Fitting a nanobody to a mixed surface on a FABP family protein

The site posed a problem of mixed chemistry. Its strands carried aromatic and aliphatic side chains among histidines and small polar residues, with charged loops alongside, so a binder had to cover greasy surface without stranding polar groups. The target was a FABP family protein from Actinomycetota, and the binder a 119-residue nanobody. All structures and binding changes described here came from computation, not from the lab.

Target sequence: MAFEKCSPELIMKRLEGVWHGQGGGSYPEIGEFDFLENIEFKRSPKGFMRYSQSTTSLQGSPMHQELGYMRVDEHSGSLELLIVQPTGIAEVLVGEVMRDGEDFRFELNSNAVATSPSAKEVTRTGRYYYLENGALSYQLHMEAVGEEYQLHLEASLVRSEGN

Starting nanobody: QVKLEESGGGLVQAGRSLRLSCAASEHFGYFSLSGWFRQAPGKERESVAVIYPSPSDTSYADSVKGRFTISRDNAKKTLYLQMNSLKPEDTAVYYCAAIEFWSRYADSWGQGTQVTVSS

Folding the sequences together gives this model.
Amino acid sequence: MAFEKCSPELIMKRLEGVWHGQGGGSYPEIGEFDFLENIEFKRSPKGFMRYSQSTTSLQGSPMHQELGYMRVDEHSGSLELLIVQPTGIAEVLVGEVMRDGEDFRFELNSNAVATSPSAKEVTRTGRYYYLENGALSYQLHMEAVGEEYQLHLEASLVRSEGN
Amino acid sequence: QVKLEESGGGLVQAGRSLRLSCAASEHFGYFSLSGWFRQAPGKERESVAVIYPSPSDTSYADSVKGRFTISRDNAKKTLYLQMNSLKPEDTAVYYCAAIEFWSRYADSWGQGTQVTVSS
Repeated sequence: MAFEKCSPELIMKRLEGVWHGQGGGSYPEIGEFDFLENIEFKRSPKGFMRYSQSTTSLQGSPMHQELGYMRVDEHSGSLELLIVQPTGIAEVLVGEVMRDGEDFRFELNSNAVATSPSAKEVTRTGRYYYLENGALSYQLHMEAVGEEYQLHLEASLVRSEGN
Repeated sequence: QVKLEESGGGLVQAGRSLRLSCAASEHFGYFSLSGWFRQAPGKERESVAVIYPSPSDTSYADSVKGRFTISRDNAKKTLYLQMNSLKPEDTAVYYCAAIEFWSRYADSWGQGTQVTVSS
């Protein structure tokens, strides 16, 4: 069993739709925390895939959201994910899509991170996605000025029916 | 960076009330959560009350449920803790915090305000 590079269009088709699940992280002096997460990948009329994400507390209070676009670089065969966050951070993430049977993995690393003047300076991000056994899971890694690159958040989601 | 400053602490008799305030340089609704934490001498800091972006989404430590109420006023950039029926066990330094879970954004903590409850 081995993961091999595949066409990014395969994962674009597999991702389209709505995903729902639960995630969590750990934070100094607060401890561990949980959230509910919703991710939508929606094909635009022009063929780009729109990414939208939201999280809530377990009681449904809105906590976070992101917007972006996923696209394929036909020349390199790379998958790209461009994201903006309300925390004042923008990410340009790039990686290859790997496949082993029905399982996929795409580990996206920041090619660039931009921050607004009022945002904490984040220098590097990584978003590591795994599609296995019908579940989409991810780990988010982050490096900020004065902090090492490390795991920040993780979640596991399943496909929702309909829209 | 968000600056936080607590006020309203002091010496109070058991059974009485205090209201703590936390002035911020930014609206509290911008954070994943905000809240009040406390640390008694020789103990670890503990969560007292937290409020999420929706003002009705609150959580309290069991030891303060029914006695303490967290609230916020976004226009005044102020977080409140109404502390009723105070007990000697509530004696601690109380800290205000504003926290963003979804990034390594620097958390903001105040310097603390002392609450001392005499029997």

Residues are numbered sequentially along each chain, not by an antibody scheme. At the start, the binder's CDR2 lay against target Ser57, Gln59 and Ser61, while CDR3 reached target Tyr27, Phe33, Met63, His64 and Leu140, and the framework touched target Glu29 and Ile30. Every edit was made in the binder, on the best design so far, called the template.

The first design combined W102E and R104N, which weakened the predicted interaction. Binder Trp102 had packed against target His64 and Leu140, and Arg104 had hydrogen-bonded to target Gln150 and the Leu151 backbone. The variant could not be placed reliably, so neither edit could be blamed alone, and both were dropped.

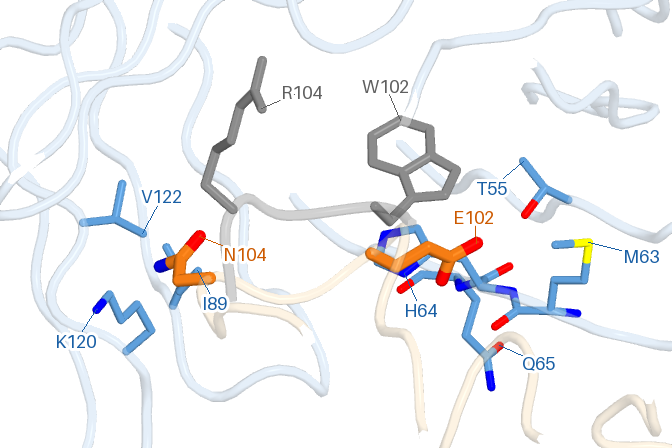
W102E and R104N laid onto the earlier pose near target His64 and Lys120, with old side chains gray, new ones orange and target residues blue. Only one of the repeated predictions is pictured each time, with dashes for its possible hydrogen bonds; the description keeps to bonds found in a majority of the models.

Following S32D and R104P, the target was predicted to be bound better. In CDR1, Asp32 rested on target Met63, which serine had only grazed. Pro104 gave up arginine's hydrogen bonds, packed against target Lys120, Val122, Ala144 and Val145, and made a backbone bond to Tyr27. A compact, rigid ring may have suited this largely nonpolar patch, though the credit could not be divided. This design became the template.

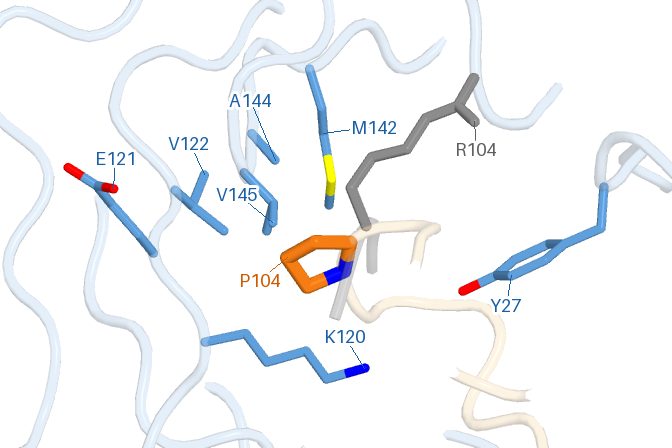
R104P beside target Tyr27, Lys120, Val122 and Ala144.

With S103I and Y105G, modelled engagement intensified. Ile103 kept serine's backbone bond to target Tyr27, added one to Lys120, and packed against Thr87, Lys120, Val122 and Met142, plausibly burying surface that serine could not. Gly105 traded tyrosine's packing on target Tyr27, Pro28 and Glu147 for a backbone bond to Tyr27. Both edits were carried forward.

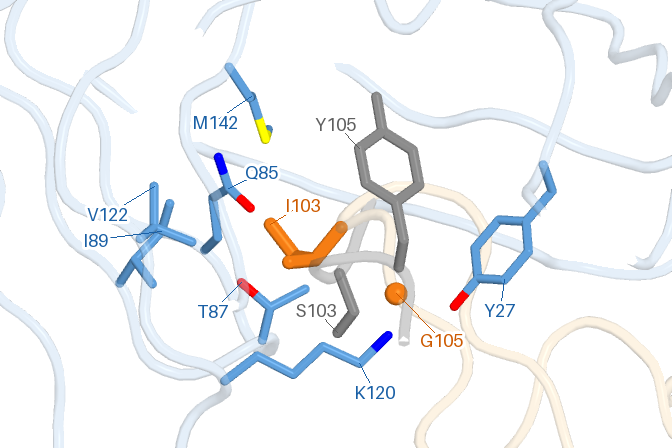
S103I and Y105G among target Tyr27, Thr87, Val122 and Met142.

For A106W, the computed verdict was a large loss. Binder Ala106 had made no consistent contact, and with tryptophan no dependable complex emerged. The bulky indole perhaps disturbed the shape of CDR3 or obstructed its approach. The template stood.

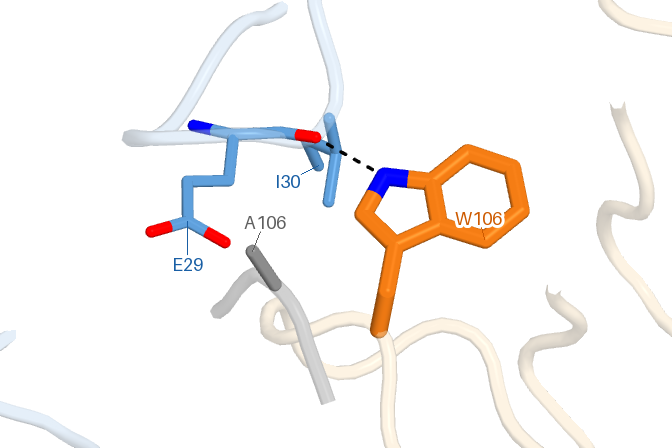
A106W near target Glu29 and Ile30.

Checked in silico, I103L with G105T looked like a wash. Leu103 packed only on target Lys120, losing isoleucine's other contacts, while Thr105 swapped the backbone bond to target Tyr27 for packing on Val145 and Glu147. Binder Phe101 picked up a backbone bond to that tyrosine, so gains may have offset losses. Neither edit was kept.

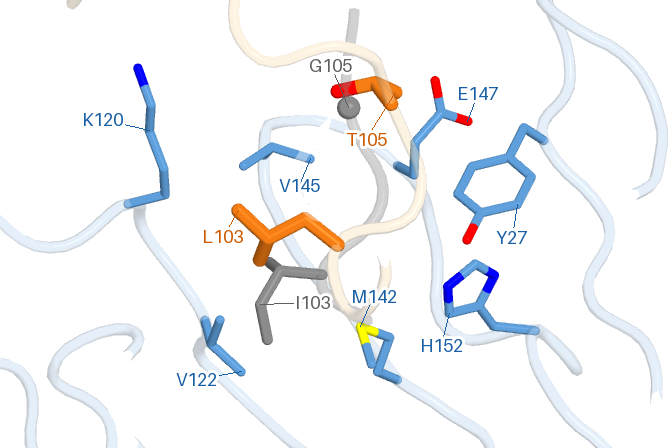
I103L and G105T near target Lys120, Val122, Val145 and Glu147.

Against the template, F101V roughly tied on predicted affinity. Valine lost the ring's contacts with target Tyr27 and Met63 but still touched target Phe33 and held the backbone bond to His152. At this stage the full ring seemed dispensable, although the template retained it.

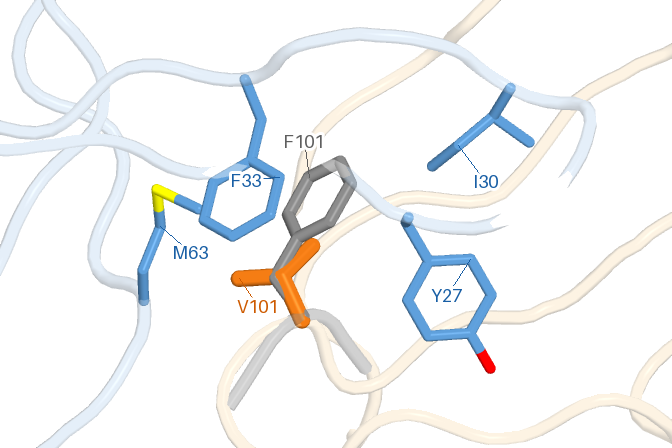
F101V facing target Tyr27, Phe33 and Met63.

The pair Y52D and P53A left the predicted interaction about where it was. In CDR2, Asp52 still touched target Ser57 but no longer Ser61, and Ala53 lost proline's packing on target Pro62. Nearby hydrogen bonds also went, while binder Phe101 gained target Phe35 and Leu153, possibly in compensation. The edits were not adopted.

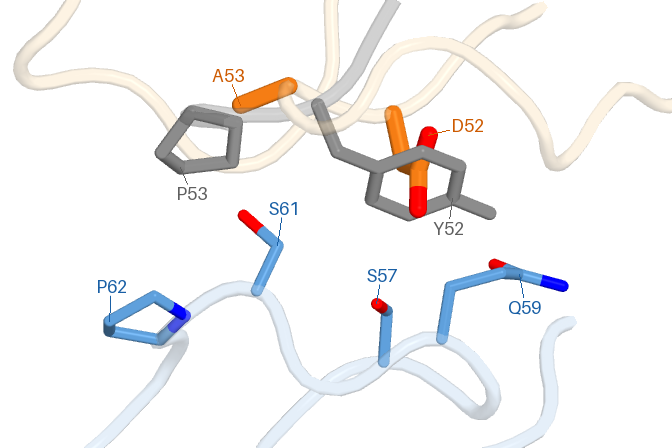
Y52D and P53A beside target Ser57, Ser61 and Pro62.

After Y52I and F101Y, the target was expected to be bound far worse. Ile52 made no lasting contact, and neighbouring binder residues lost their hold on target Ser61 and Pro62. Tyr101 gained packing on target Phe35, His64 and Leu153 and a hydrogen bond to Thr55. The contacts pointed to the loosened CDR2, without clearing the new hydroxyl, and the pair was discarded.

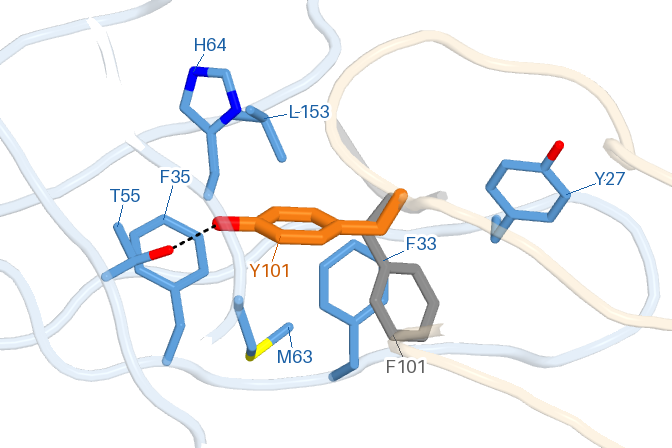
F101Y among target Phe33, Phe35, Thr55 and Leu153.

With Y52Q alone, modelled engagement faded. Glutamine left target Ser57 and Ser61 for a hydrogen bond to the Asp34 backbone, and binder Pro53 came off target Pro62. Since the aspartate variant had kept Ser57 and held level, staying against this edge may have mattered more than having a ring. Tyr52 stayed.

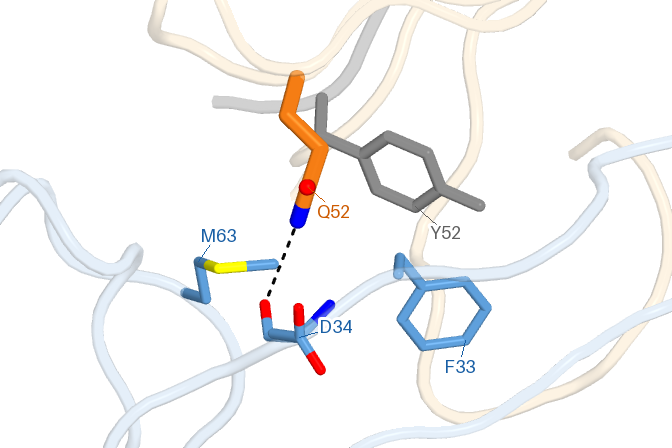
Y52Q near target Phe33, Asp34 and Met63, with the old binder laid onto the new pose.

The computed verdict on A106G was a gain. Glycine only brushed target Tyr27 and Lys120, but elsewhere binder Asp32 bonded to the target His64 backbone, and Phe101 gained target Phe35 and a backbone bond to Tyr27, while some other CDR3 contacts lapsed. Given the tryptophan result, minimal bulk or a freer backbone probably helped the loop settle. This became the template.

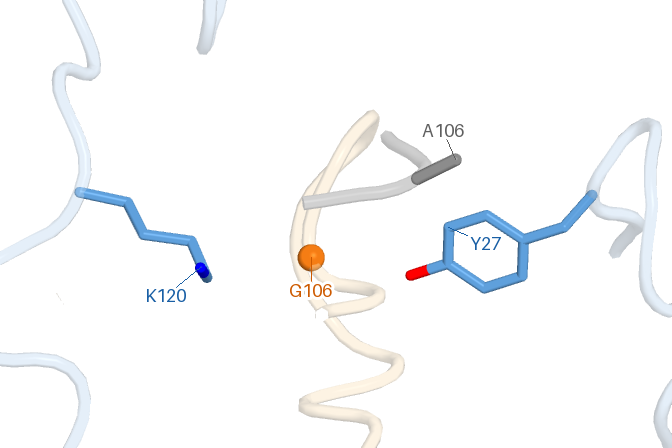
A106G near target Tyr27 and Lys120, with the old binder laid onto the new pose.

In the model, P104L with S108R looked like a severe downgrade. Binder Pro104 had by now been packing on target Met142, Ala144, Glu147 and His152, and Ser108 had hydrogen-bonded to target Lys120. No trustworthy arrangement was found for the variant. Losing proline's rigidity or bringing arginine near a lysine could each have been responsible, and both edits were dropped.

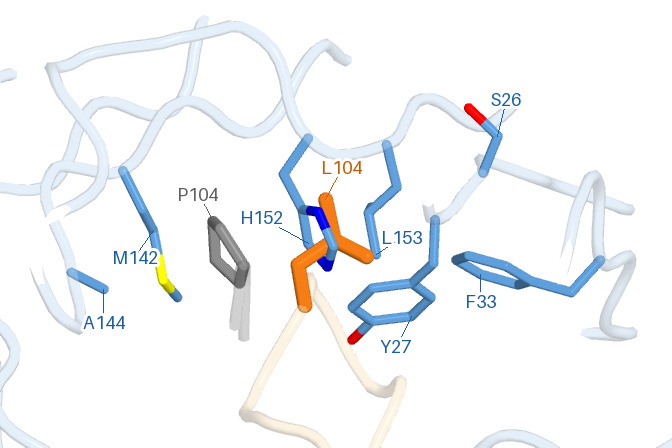
P104L laid onto the earlier pose near target Met142, Ala144 and His152.

The variant carrying D57I and F101L lost to the template on predicted affinity. Ile57 packed on target Gln59 and Ser61 but could not replace aspartate's hydrogen bonds to Ser57 and Ser61. Leu101 touched target Tyr27, Phe33 and Met63 but lost Phe35, Thr55, His64 and Leu153. Valine's earlier tolerance at 101 cast some suspicion on the lost polar bonds, though the template had changed since. Neither edit survived.

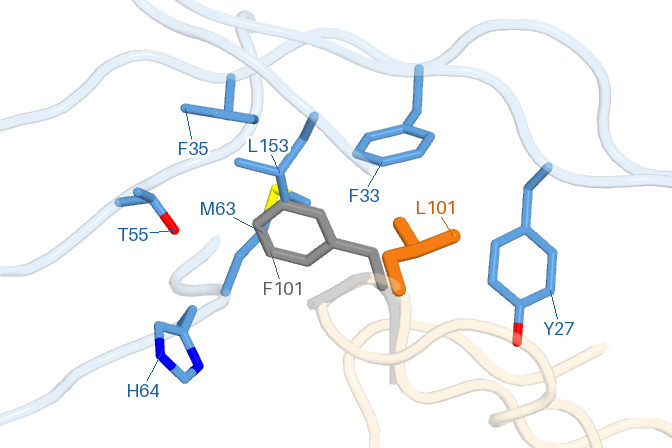
F101L among target Tyr27, Phe33, Phe35 and Met63.

Together, D32Q and G105T greatly weakened the predicted interaction. Gln32 lost aspartate's contacts with target Met63 and His64. Where glycine had only skimmed the surface, Thr105 packed on target Glu147 and made a backbone bond to Lys120, while binder Pro104 left target Met142. The new contacts apparently did not pay for those lost, and the template stood.

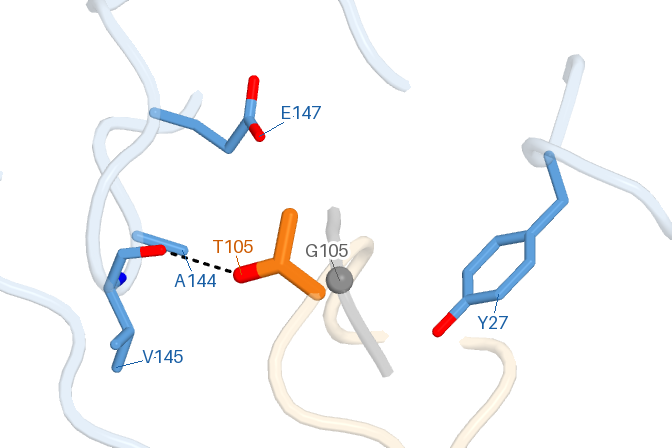
G105T near target Tyr27, Val145 and Glu147.

Following D32Q by itself, the target was predicted to be bound worse. Glutamine kept target Met63 but lost the His64 backbone bond, and binder Phe101 withdrew from target Thr55, His64 and Leu153. The longer, neutral side chain may have unsettled that packing. The milder loss suggested that Thr105 had added to the damage in the previous design. Asp32 was retained.

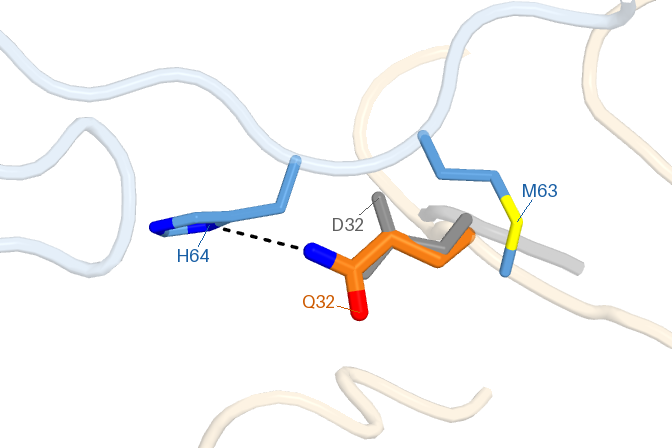
D32Q beside target Met63 and His64.

With P53T and S54N, modelled engagement strengthened. Thr53 replaced packing on target Pro62 with a hydrogen bond to its backbone, something proline could not donate. Asn54 kept only the backbone bond to target Ser61, and binder Asp32 lost its bond to target His64, which was evidently not essential. The contacts only partly explained the gain, and the pair entered the template.

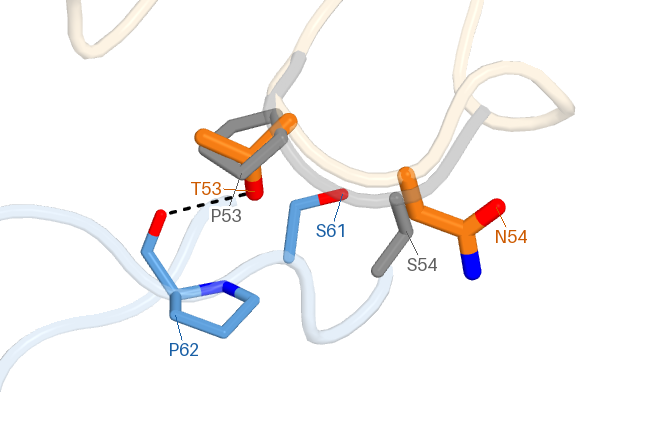
P53T and S54N beside target Ser61 and Pro62.

For F101R, the computed verdict was a heavy loss. Arginine kept target Phe33, Met63 and the His152 backbone bond, but lost Phe35, Thr55, His64, Leu153 and the bond to Tyr27. Because valine had been tolerated with few contacts, the likelier cost was placing a long, charged group in mostly nonpolar surroundings. The edit was rejected.

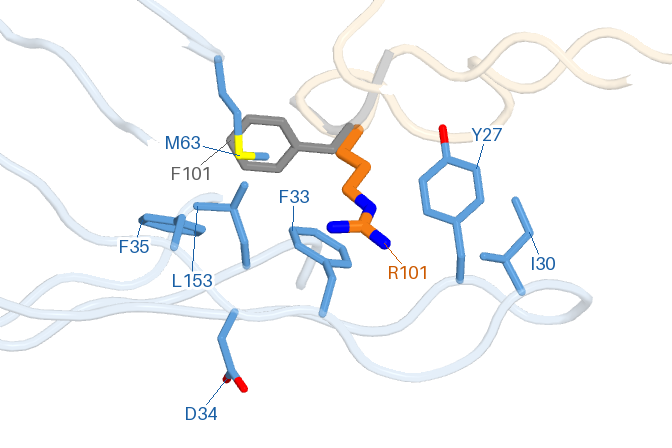
F101R among target Phe33, Phe35, Met63 and Leu153.

Checked by modelling, L33F looked like an upgrade. The binder's leucine in CDR1 had hardly reached target Met63, whereas phenylalanine packed on both Met63 and the target's own Phe33, probably extending the hydrophobic cluster around binder Phe101. Binder Trp102 also gained a hydrogen bond to target Glu66. This design became the template.

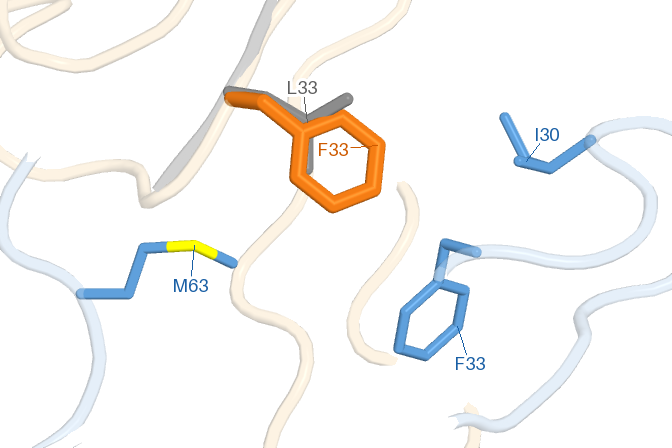
L33F against target Ile30, Phe33 and Met63.

Against that template, F101H with I103T about tied on predicted affinity. His101 preserved most of the ring's packing, losing target Leu153 but hydrogen-bonding to Thr55. Thr103 lost target Thr87 and Val122 while keeping Met142. Both retained their backbone bonds to target Tyr27 and His152, which may have cushioned the change. The edits were not kept.

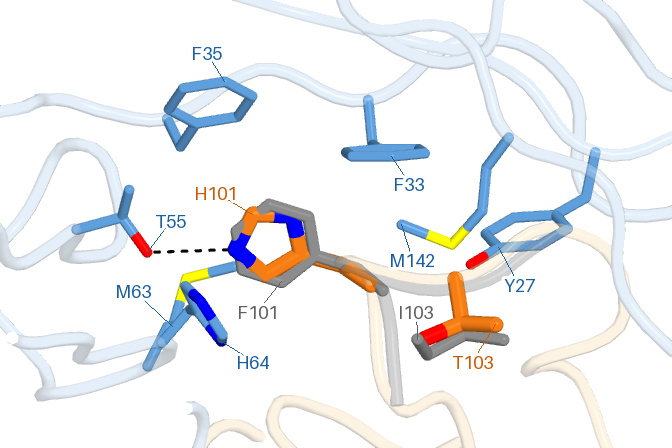
F101H and I103T among target Tyr27, Phe35, Thr55 and Met142.

The best design was therefore the one completed by L33F, which also carried S32D, P53T, S54N, S103I, R104P, Y105G and A106G. It was predicted to bind far better than the starting nanobody, with a confidently modelled interface.

Final nanobody: QVKLEESGGGLVQAGRSLRLSCAASEHFGYFDFSGWFRQAPGKERESVAVIYTNPSDTSYADSVKGRFTISRDNAKKTLYLQMNSLKPEDTAVYYCAAIEFWIPGGDSWGQGTQVTVSS

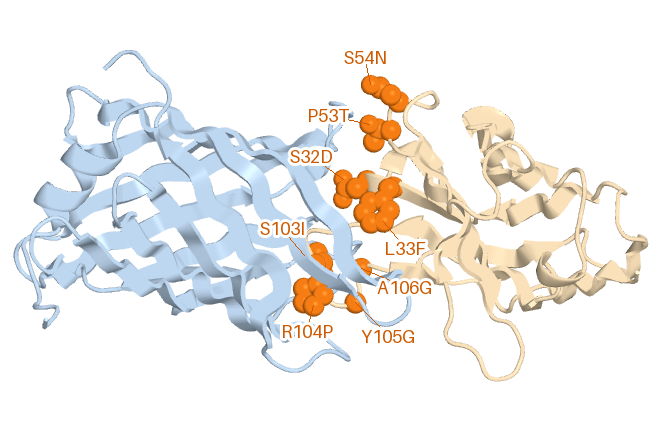
The final complex, with the target pale blue, the binder pale orange and side chains that differ from the start as orange spheres.

Overall, the predictions favored a hydrophobic centre with polar edges. Binder Phe33 and Phe101 covered target Phe33 and Met63, with valine or histidine tolerated at 101 in the designs tried. Trp102 lay against target Phe35, His64, Glu66 and Leu140, while Ile103 and Pro104 covered Met142 and its neighbours, though 103 also accepted leucine or threonine in paired edits. Backbone bonds from 101 and 103 tied CDR3 to target Tyr27 and His152, and glycines at 105 and 106 probably let it settle.

At the edges, the predictions favored aspartate at binder position 32, tyrosine at 52, and short polar side chains at 53, 54 and 57 that could hydrogen-bond along target Ser57 to Pro62. They disfavored arginine at 101, a bulky ring at 106, and glutamine at 32 or 52. Replacing Trp102, Pro104 or Asp57 also looked risky, although each was only ever removed alongside another edit.